# Reading the interface between a minibinder and a Bacillota acetyltransferase

The target is an acetyltransferase from Bacillota, or possibly one domain of it.

Target sequence: MAEIRPLKPEEIPLLEEFLYQAIFIPSGLAPLSRSILKEPDLEMYIKDFGQQPDDWALAAEVDGLLVGVVWVRIMKDYGYFDDQTPSLSISFLPDFRGQGLGQQLMTAMLDLLKAKGYPSVSLSVSKDNPAVRFYQRLGFVTVEEREDDYLMLCRL

The binder is a helical miniprotein of 93 residues.

Starting sequence: MTHKERVFKEVGREILKHQMEQRYHPKANDPEVFEELSAKLLKKMILSVARILRENGITAEDLRRFLESLPAELEGNRYLLEQVLEILEEEER

Predicted starting complex, target first:
């Protein structure tokens, strides 16, 4: 049984692991070196997390283990919409994907951000990713179509 | 940083961009879906990297030499870069 809760301050360093697990490794490629996390385009997702006022994170815990995280930050990543809209990231350890935990985490984050008064939350997603339909069911709509991805927005 | 070094750094960022766009994948445990997405992603990355290299005057020989001392952060992309090398070599024949 999964528990959805705030990410603990001492667990913030683990965002590095969940960011690494979020990188899609297609069949035929070896895992990337962990040094990739120092690249500015990735580091922005986690550097000094919790120190900006609009940094929020929720954890999924199963049997005492942290198995997934959803976190948001206002940042100029591929999911950036405007300075009042956090960009969302979600990641699970491989063995815990596809078990309905994504909907639980996302719903909890949307509720949290709504309760905090945010007007919206945004994300980017590849056009080929089945997650597009998952985000649509949660209330995200495409607000910009790019060559390979969508910028999606959920009004809160 | 030399011209070639800047171009290969751009290549690394382009590869990473594509991988991050597939970030959350709710059907990742379905092997057929995973293989299909893998094939589509690899094709897009190969074509995108080849375009960057051609547009910046990087030859097959340049890429071959780069692969000989591939940075650790790109070692996981060796297969992809080898596929790009094959494309450049064919074009230069």
């Amino acid at each position: 049984m999964a528990e959805i809760r705030p990410l603990k301050p001492e667990e913030i360093p683990l965002l590095e692991e969940f960011l690494y697990q979020a990188i899609f490794i297609p069949s035929g490629l070896a895992p990337l070196s962990r040094s990739i996390l120092k690249e500015p385009d990735l580091e922005m997702y986690i550097k000094d997390f919790g120190q900006q006022p609009d940094d929020w994170a929720l954890a999924a815990e199963v049997d005492g283990l942290l198995v997934g995280v959803v976190w948001v930050r206002i940042m100029k990543d591929y999911g950036y919409f405007d300075d009042q809209t956090p960009s969302l990231s979600i990641s699970f350890l491989p063995d815990f994907r596809g078990q309905g935990l994504g909907q639980q985490l996302m719903t909890a984050m949307l509720d949290l951000l709504k309760a905090k008064g945010y007007p919206s939350v945004s994300l980017s997603v590849s056009k080929d990713n089945p997650a597009v339909r998952f985000y649509q069911r949660l209330g995200f709509v495409t607000v910009e179509e790019r060559e390979d991805d969508y910028l999606m927005l959920c009004r809160l | 940083m030399t011209h070639k070094e800047r171009v290969f750094k751009e290549v690394g960022r382009e590869i990473l961009k594509h991988q991050m766009e597939q970030r959350y994948h709710p059907k990742a445990n379905d092997p057929e879906v995973f293989e299909e997405l893998s094939a589509k992603l690899l094709k897009k990355m190969i074509l995108s990297v080849a375009r960057i290299l051609r547009e910046n005057g990087i030859t097959a020989e340049d890429l071959r030499r780069f692969l000989e001392s591939l940075p650790a952060e790109l070692e996981g992309n060796r297969y992809l870069l080898e596929q790009v090398l094959e494309i450049l070599e064919e074009e230069e024949r």

The site includes a largely nonpolar target loop running from I23 to S33, a strand bearing S124 to S126, and a hydrophobic patch formed by I90, F92 and F134, with P130 and A131 nearby. The target's D128, D148 and D149 add negative charge. The binder meets this surface mainly through helix 1, helix 2 and the loop between them.

All structures and outcomes here are computed predictions, and none has been confirmed by experiment. Each mutant is built on and compared with the incumbent, the best design so far.

## 1. S38Y

S38Y, in binder helix 2, is predicted to bind far worse. The serine rests against target P26 and S27 and hydrogen bonds to the S27 backbone. With tyrosine, the binder has no reliable placement, probably because a large ring cannot fit where a small hydroxyl approaches the main chain. The starting design remains the incumbent.

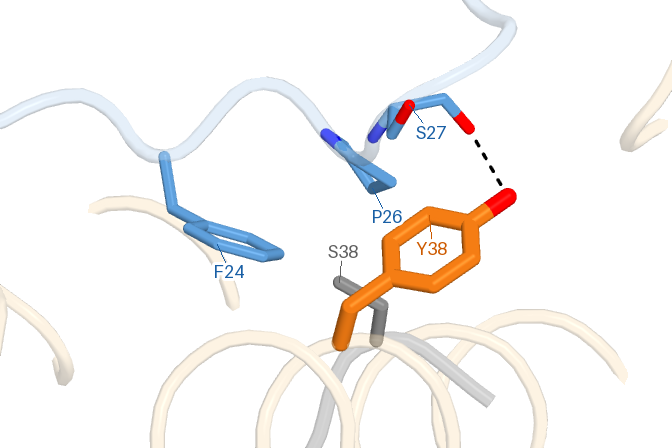
Binder edit S38Y near target F24, P26 and S27, with the old side chain gray, the new one orange and target residues blue. In every panel, a dashed line is a polar contact in that particular model; some don't hold up in repeat predictions, and the text doesn't count them.

## 2. Q19E

With Q19E in helix 1, predicted affinity decreases sharply. Binder Q19 touches target I23 and F24 and hydrogen bonds to the F24 backbone through both its main chain and its side chain. Glutamate has a similar shape but carries a charge and lacks the amide's hydrogen bond donor, which may explain why no convincing complex forms. Q19 stays.

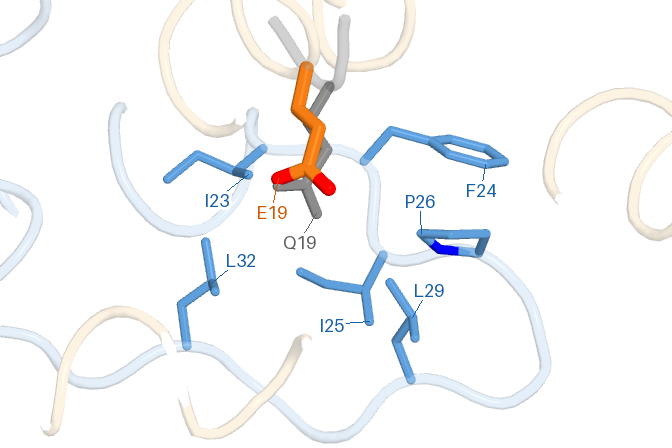
Q19E, laid onto the incumbent's pose, beside target I23, F24 and L32.

## 3. F34D and L42A

Together, the helix 2 edits F34D and L42A are predicted to be very damaging. Binder F34 lies against target F24 and S27, while binder L42 meets target L29. Both edits remove nonpolar surface facing the target loop, and the binding mode becomes uncertain. Their separate effects are unknown, and neither is kept.

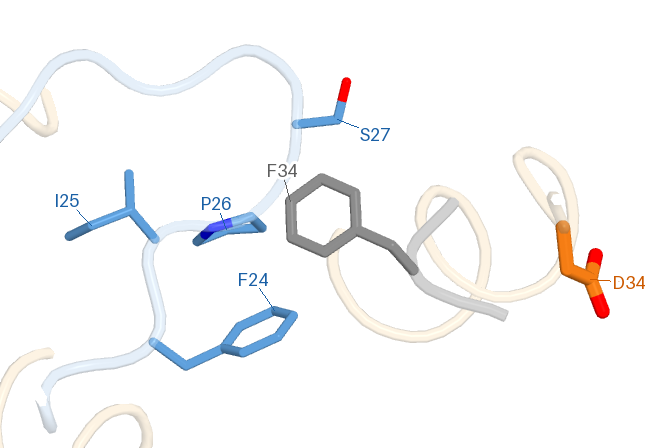
F34D, superimposed on the incumbent's pose, with target F24 through S27.

## 4. L16S

Predicted affinity is much lower with L16S in helix 1. The leucine nestles against target I36 and L42. A short, polar serine presumably cannot cover these hydrophobic side chains, and the mutant cannot be placed on the target with confidence. The incumbent keeps its leucine.

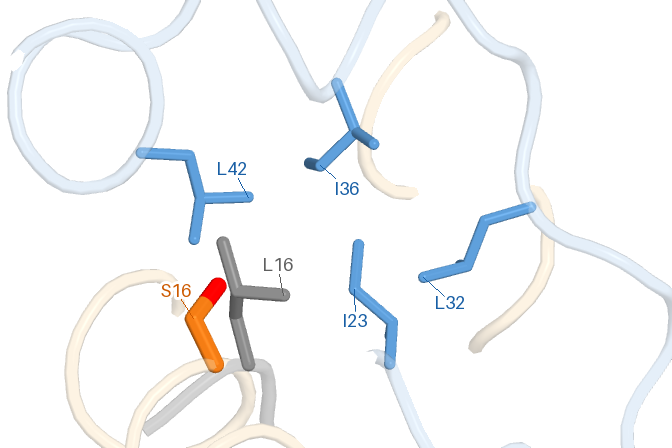
L16S among target I23, L32, I36 and L42.

## 5. S38N

S38N in helix 2 is predicted to bind much worse. The serine's close fit to target P26 and S27 gives way to an unresolved binding mode. Asparagine can form hydrogen bonds, so polarity alone seems insufficient. Taken with the tyrosine result, this suggests a tight limit on size, and serine stays.

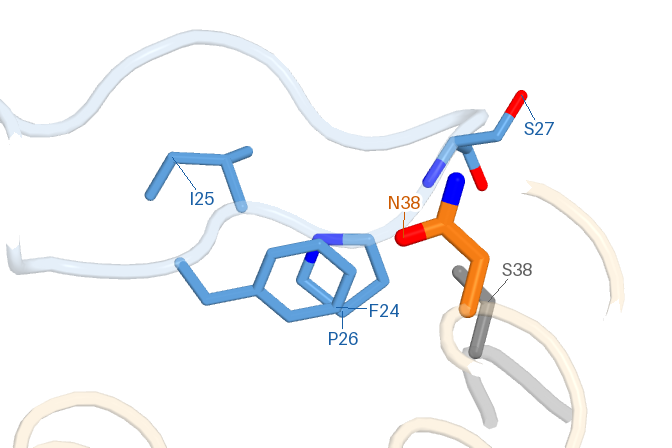
S38N beside target F24, I25, P26 and S27.

## 6. R23Q

R23Q, in the loop after helix 1, is predicted to be tolerated, with little change either way. The arginine touches target A22 and hydrogen bonds to target Y45, whereas glutamine only grazes target A22, I90 and N129. Binder Q19 also loses its packing against target F24. The arginine's contacts appear dispensable, but the incumbent stands.

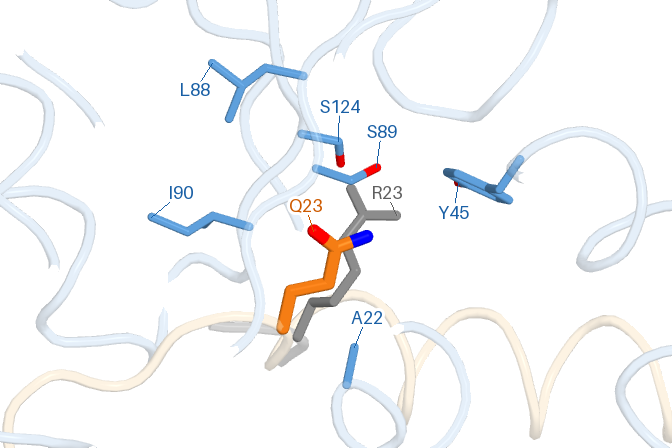
R23Q with target A22, Y45 and L88 through I90.

## 7. R23F

R23F leaves predicted affinity essentially unchanged. The ring cannot make the hydrogen bond to target Y45, but it leans on target L19 and A22. Nearby, binder M20 trades contact with target I23 for Y45. Charged, polar and aromatic residues thus fare alike at this loop position, and the incumbent retains arginine.

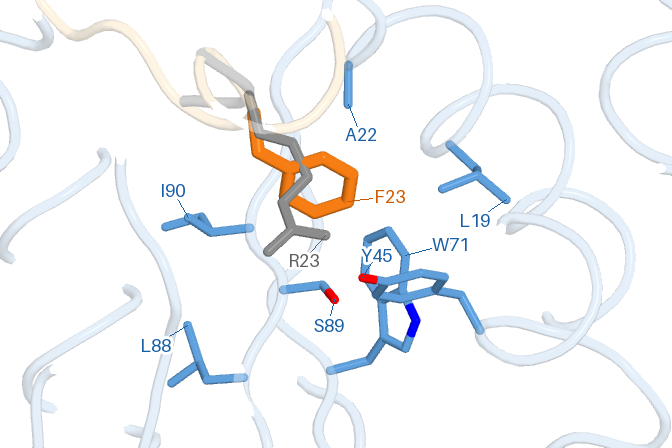
R23F near target L19, A22 and Y45.

## 8. K17F and E35H

Combining K17F in helix 1 with E35H in helix 2 greatly decreases predicted affinity. Binder K17 lies along target Y78, and binder E35 hydrogen bonds to target S27. The mutant yields no dependable complex from which to read new contacts. Either edit or both could be responsible, and both are dropped.

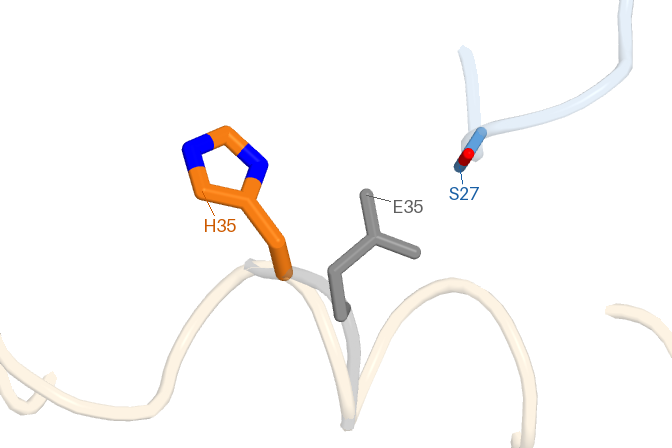
E35H, laid onto the incumbent's pose, next to target S27.

## 9. H25N

H25N, in the loop after helix 1, is predicted to bind far better. Histidine and asparagine both touch target P130, so that contact does not explain the gain. The differences lie with the neighbors: binder P26 gains contact with target P130 and F134, and binder A28 reaches target R97. Asparagine often suits tight turns and may help this loop settle against the target. This mutant becomes the incumbent.

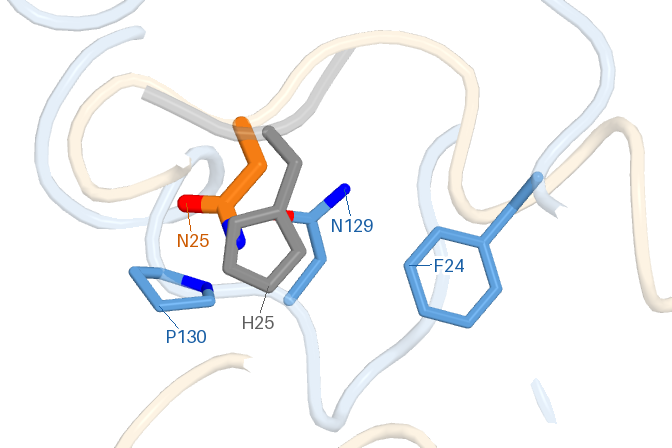
H25N with target F24, N129 and P130.

## 10. L47R

Predicted affinity is about the same with L47R in helix 2. Neither side chain makes lasting contact with the target, which probably explains the tolerance. Elsewhere, binder M20, K40 and L42 pick up contacts while binder L80 leaves target L29, without net benefit. The edit is not carried forward.

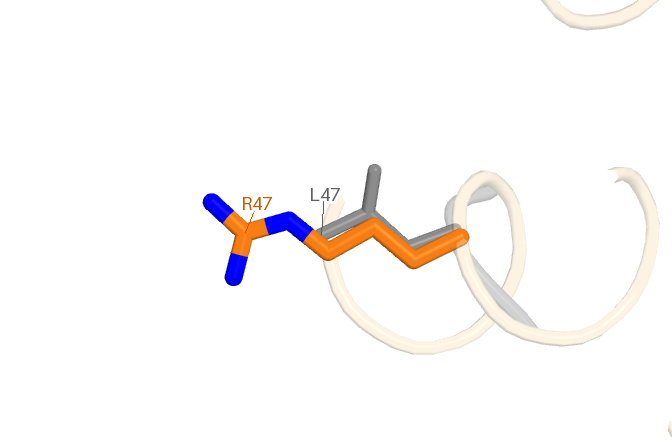
L47R, with no target residue close enough to be drawn.

## 11. P26V

The binder loop edit P26V is predicted to be strongly damaging. Proline sits against target P130, A131 and F134, while valine merely brushes target G98. Binder A28 and L37 also lose contact with target R97 and P130, respectively. Proline's ring restricts the backbone, so it probably shapes the loop as well as supplying nonpolar surface. It stays.

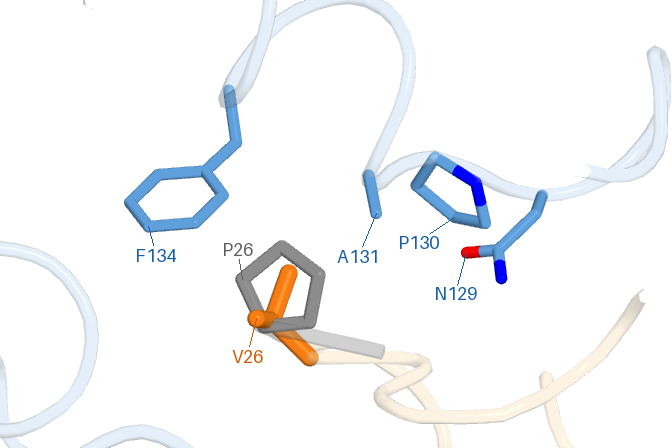
P26V beside target P130, A131 and F134.

## 12. Y24A

With Y24A in the same loop, the design is predicted to bind far worse. The tyrosine covers target I90, F92 and F134, and its backbone hydrogen bonds to target N129. Alanine leaves the binder without a well-defined position, suggesting that the large ring anchors it in this hydrophobic patch. The incumbent is unchanged.

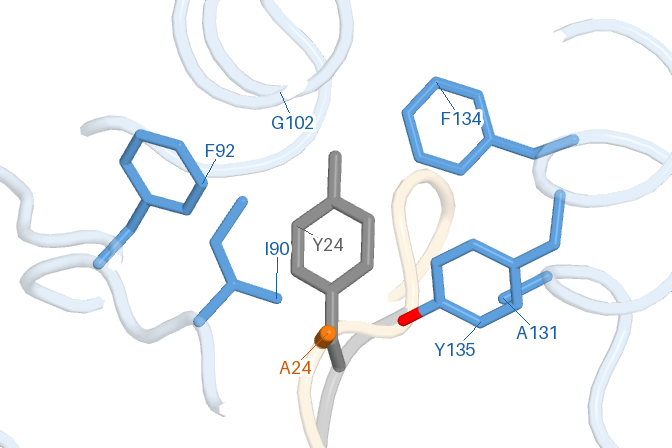
Y24A among target I90, F92, F134 and Y135.

## 13. M20R

M20R in helix 1 gives a much lower predicted affinity. Methionine contacts target I23 and L42. Arginine keeps the latter, reaches target Y45 and Y78, and hydrogen bonds to Y45, but the backbone hydrogen bond between binder E21 and target S126 disappears. A new bond probably cannot repay the cost of putting a charge in nonpolar surroundings and disturbing a neighbor. Methionine is retained.

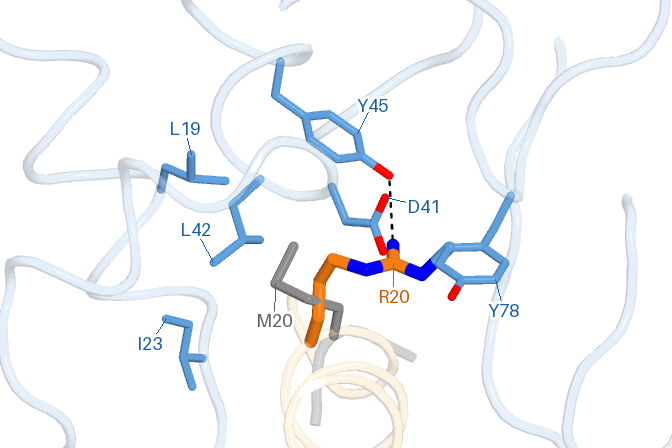
M20R with target I23, L42, Y45 and Y78.

## 14. Q19M

Q19M in helix 1 is predicted to bind worse. Methionine preserves the main-chain hydrogen bond with target F24 and touches target I23, F24 and L32, but it cannot make glutamine's side-chain bond to the F24 backbone. Binder P26 and A28 lose contacts too. Extra packing seems an incomplete substitute for the amide, so Q19 remains.

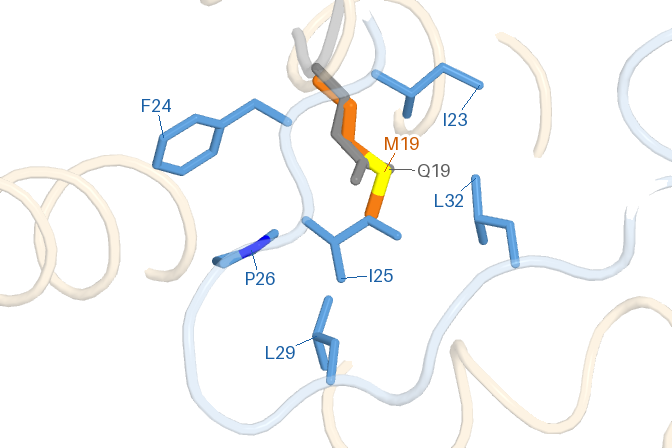
Q19M near target I23, F24 and L32.

## 15. K17F and Q19V

Predicted affinity decreases steeply when helix 1 carries both K17F and Q19V. The phenylalanine keeps contact with target Y78 and adds D148 and D149. Valine retains the main-chain bond to target F24 but lacks the side-chain one. Binder R13 also loses its salt bridge with target D41, and binder P26 parts from target P130 and F134.

The missing donor fits the other results at binder position 19, but K17F is never tested alone and may contribute. Neither edit is kept.

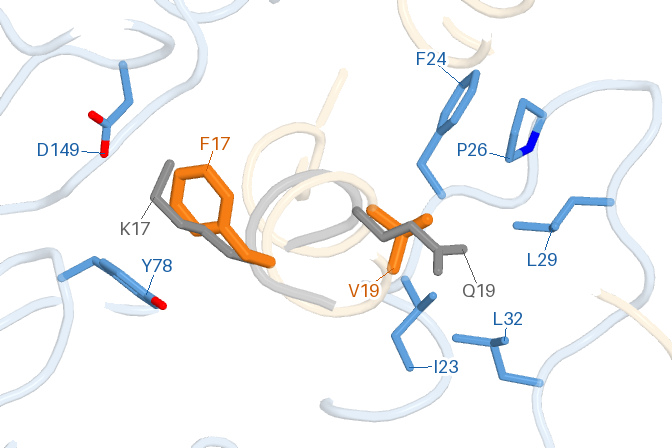
Q19V and K17F with target I23, F24, Y78 and D149.

## 16. Q22A

Q22A, at the end of helix 1, is predicted to be advantageous. Glutamine touches target F24 and S126 and hydrogen bonds to S126. Alanine keeps the F24 contact, and its backbone bonds to target N129. Binder K17 gains a salt bridge with target D149 and binder M20 reaches target L19, although binder K27, L37 and L41 shed contacts. The smaller side chain may let the helix seat more comfortably. Q22A joins H25N in the incumbent.

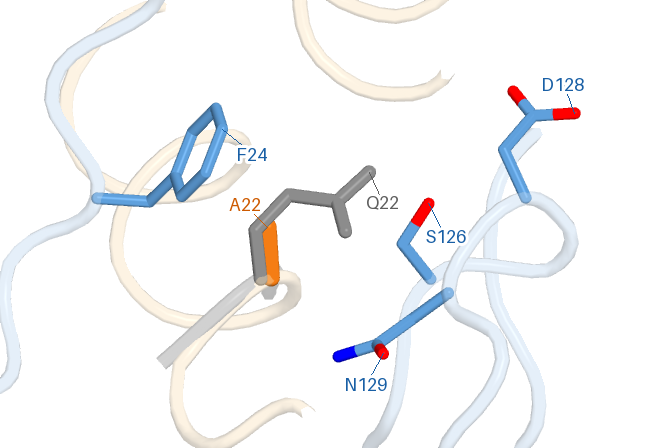
Q22A beside target F24, S126 and N129.

## 17. E21N and L42M

Predicted affinity increases with E21N in helix 1 and L42M in helix 2. Binder E21 holds a negative charge close to target D149. Asparagine replaces that likely repulsion with a hydrogen bond, while preserving the bonds to target S124 and the S126 backbone. Binder M42 keeps the leucine's contact with target L29 and adds target P26.

The salt bridge from binder K17 is lost, as are backbone bonds from binder A22 and R23 to target N129. Either edit could account for the net gain, and both enter the incumbent.

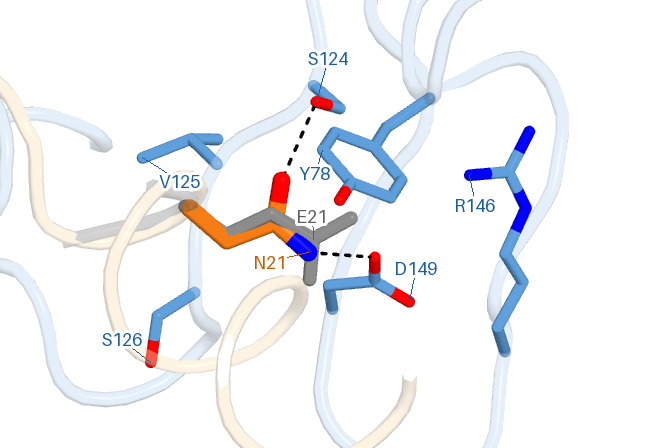
E21N with target S124, V125, S126 and D149.

## The best design

The highest-ranked design carries E21N, Q22A, H25N and L42M. It is predicted to bind far better than the starting design, and its interface is modelled with confidence.

Final sequence: MTHKERVFKEVGREILKHQMNARYNPKANDPEVFEELSAKLMKKMILSVARILRENGITAEDLRRFLESLPAELEGNRYLLEQVLEILEEEER

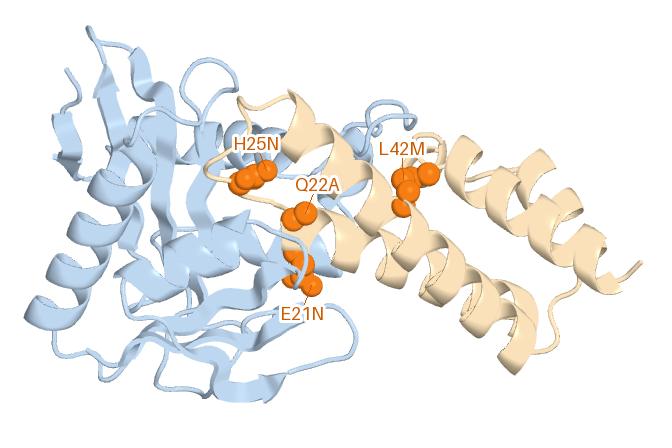
The whole final complex, with the target pale blue, the binder pale orange and the side chains that differ from the start as orange spheres.

## What this target wants from a binder

In binder helix 1, the predictions favor nonpolar side chains at positions 16 and 20, facing target I36, L42 and I23, and a glutamine at 19 that can hydrogen bond to the target's F24 backbone. Alanine is preferred over glutamine at binder position 22. A neutral amide at 21 appears to suit target D149, although its support comes only in combination with L42M.

In the following binder loop, they favor tyrosine at 24 against the hydrophobic patch, then asparagine and proline at 25 and 26 near target P130 and F134. In helix 2, they favor a small serine at 38. Paired edits also suggest keeping substantial nonpolar side chains at binder positions 34 and 42 against the target loop. Binder positions 23 and 47 accept the substitutions tried.

The predictions argue against enlarging binder S38, truncating Y24, replacing P26 with valine, putting a small polar residue at 16, or introducing charge at 19 or 20. They also caution against judging an edit by the contacts it adds: M20R and Q19M both reach more of the target, yet both have lower predicted affinity.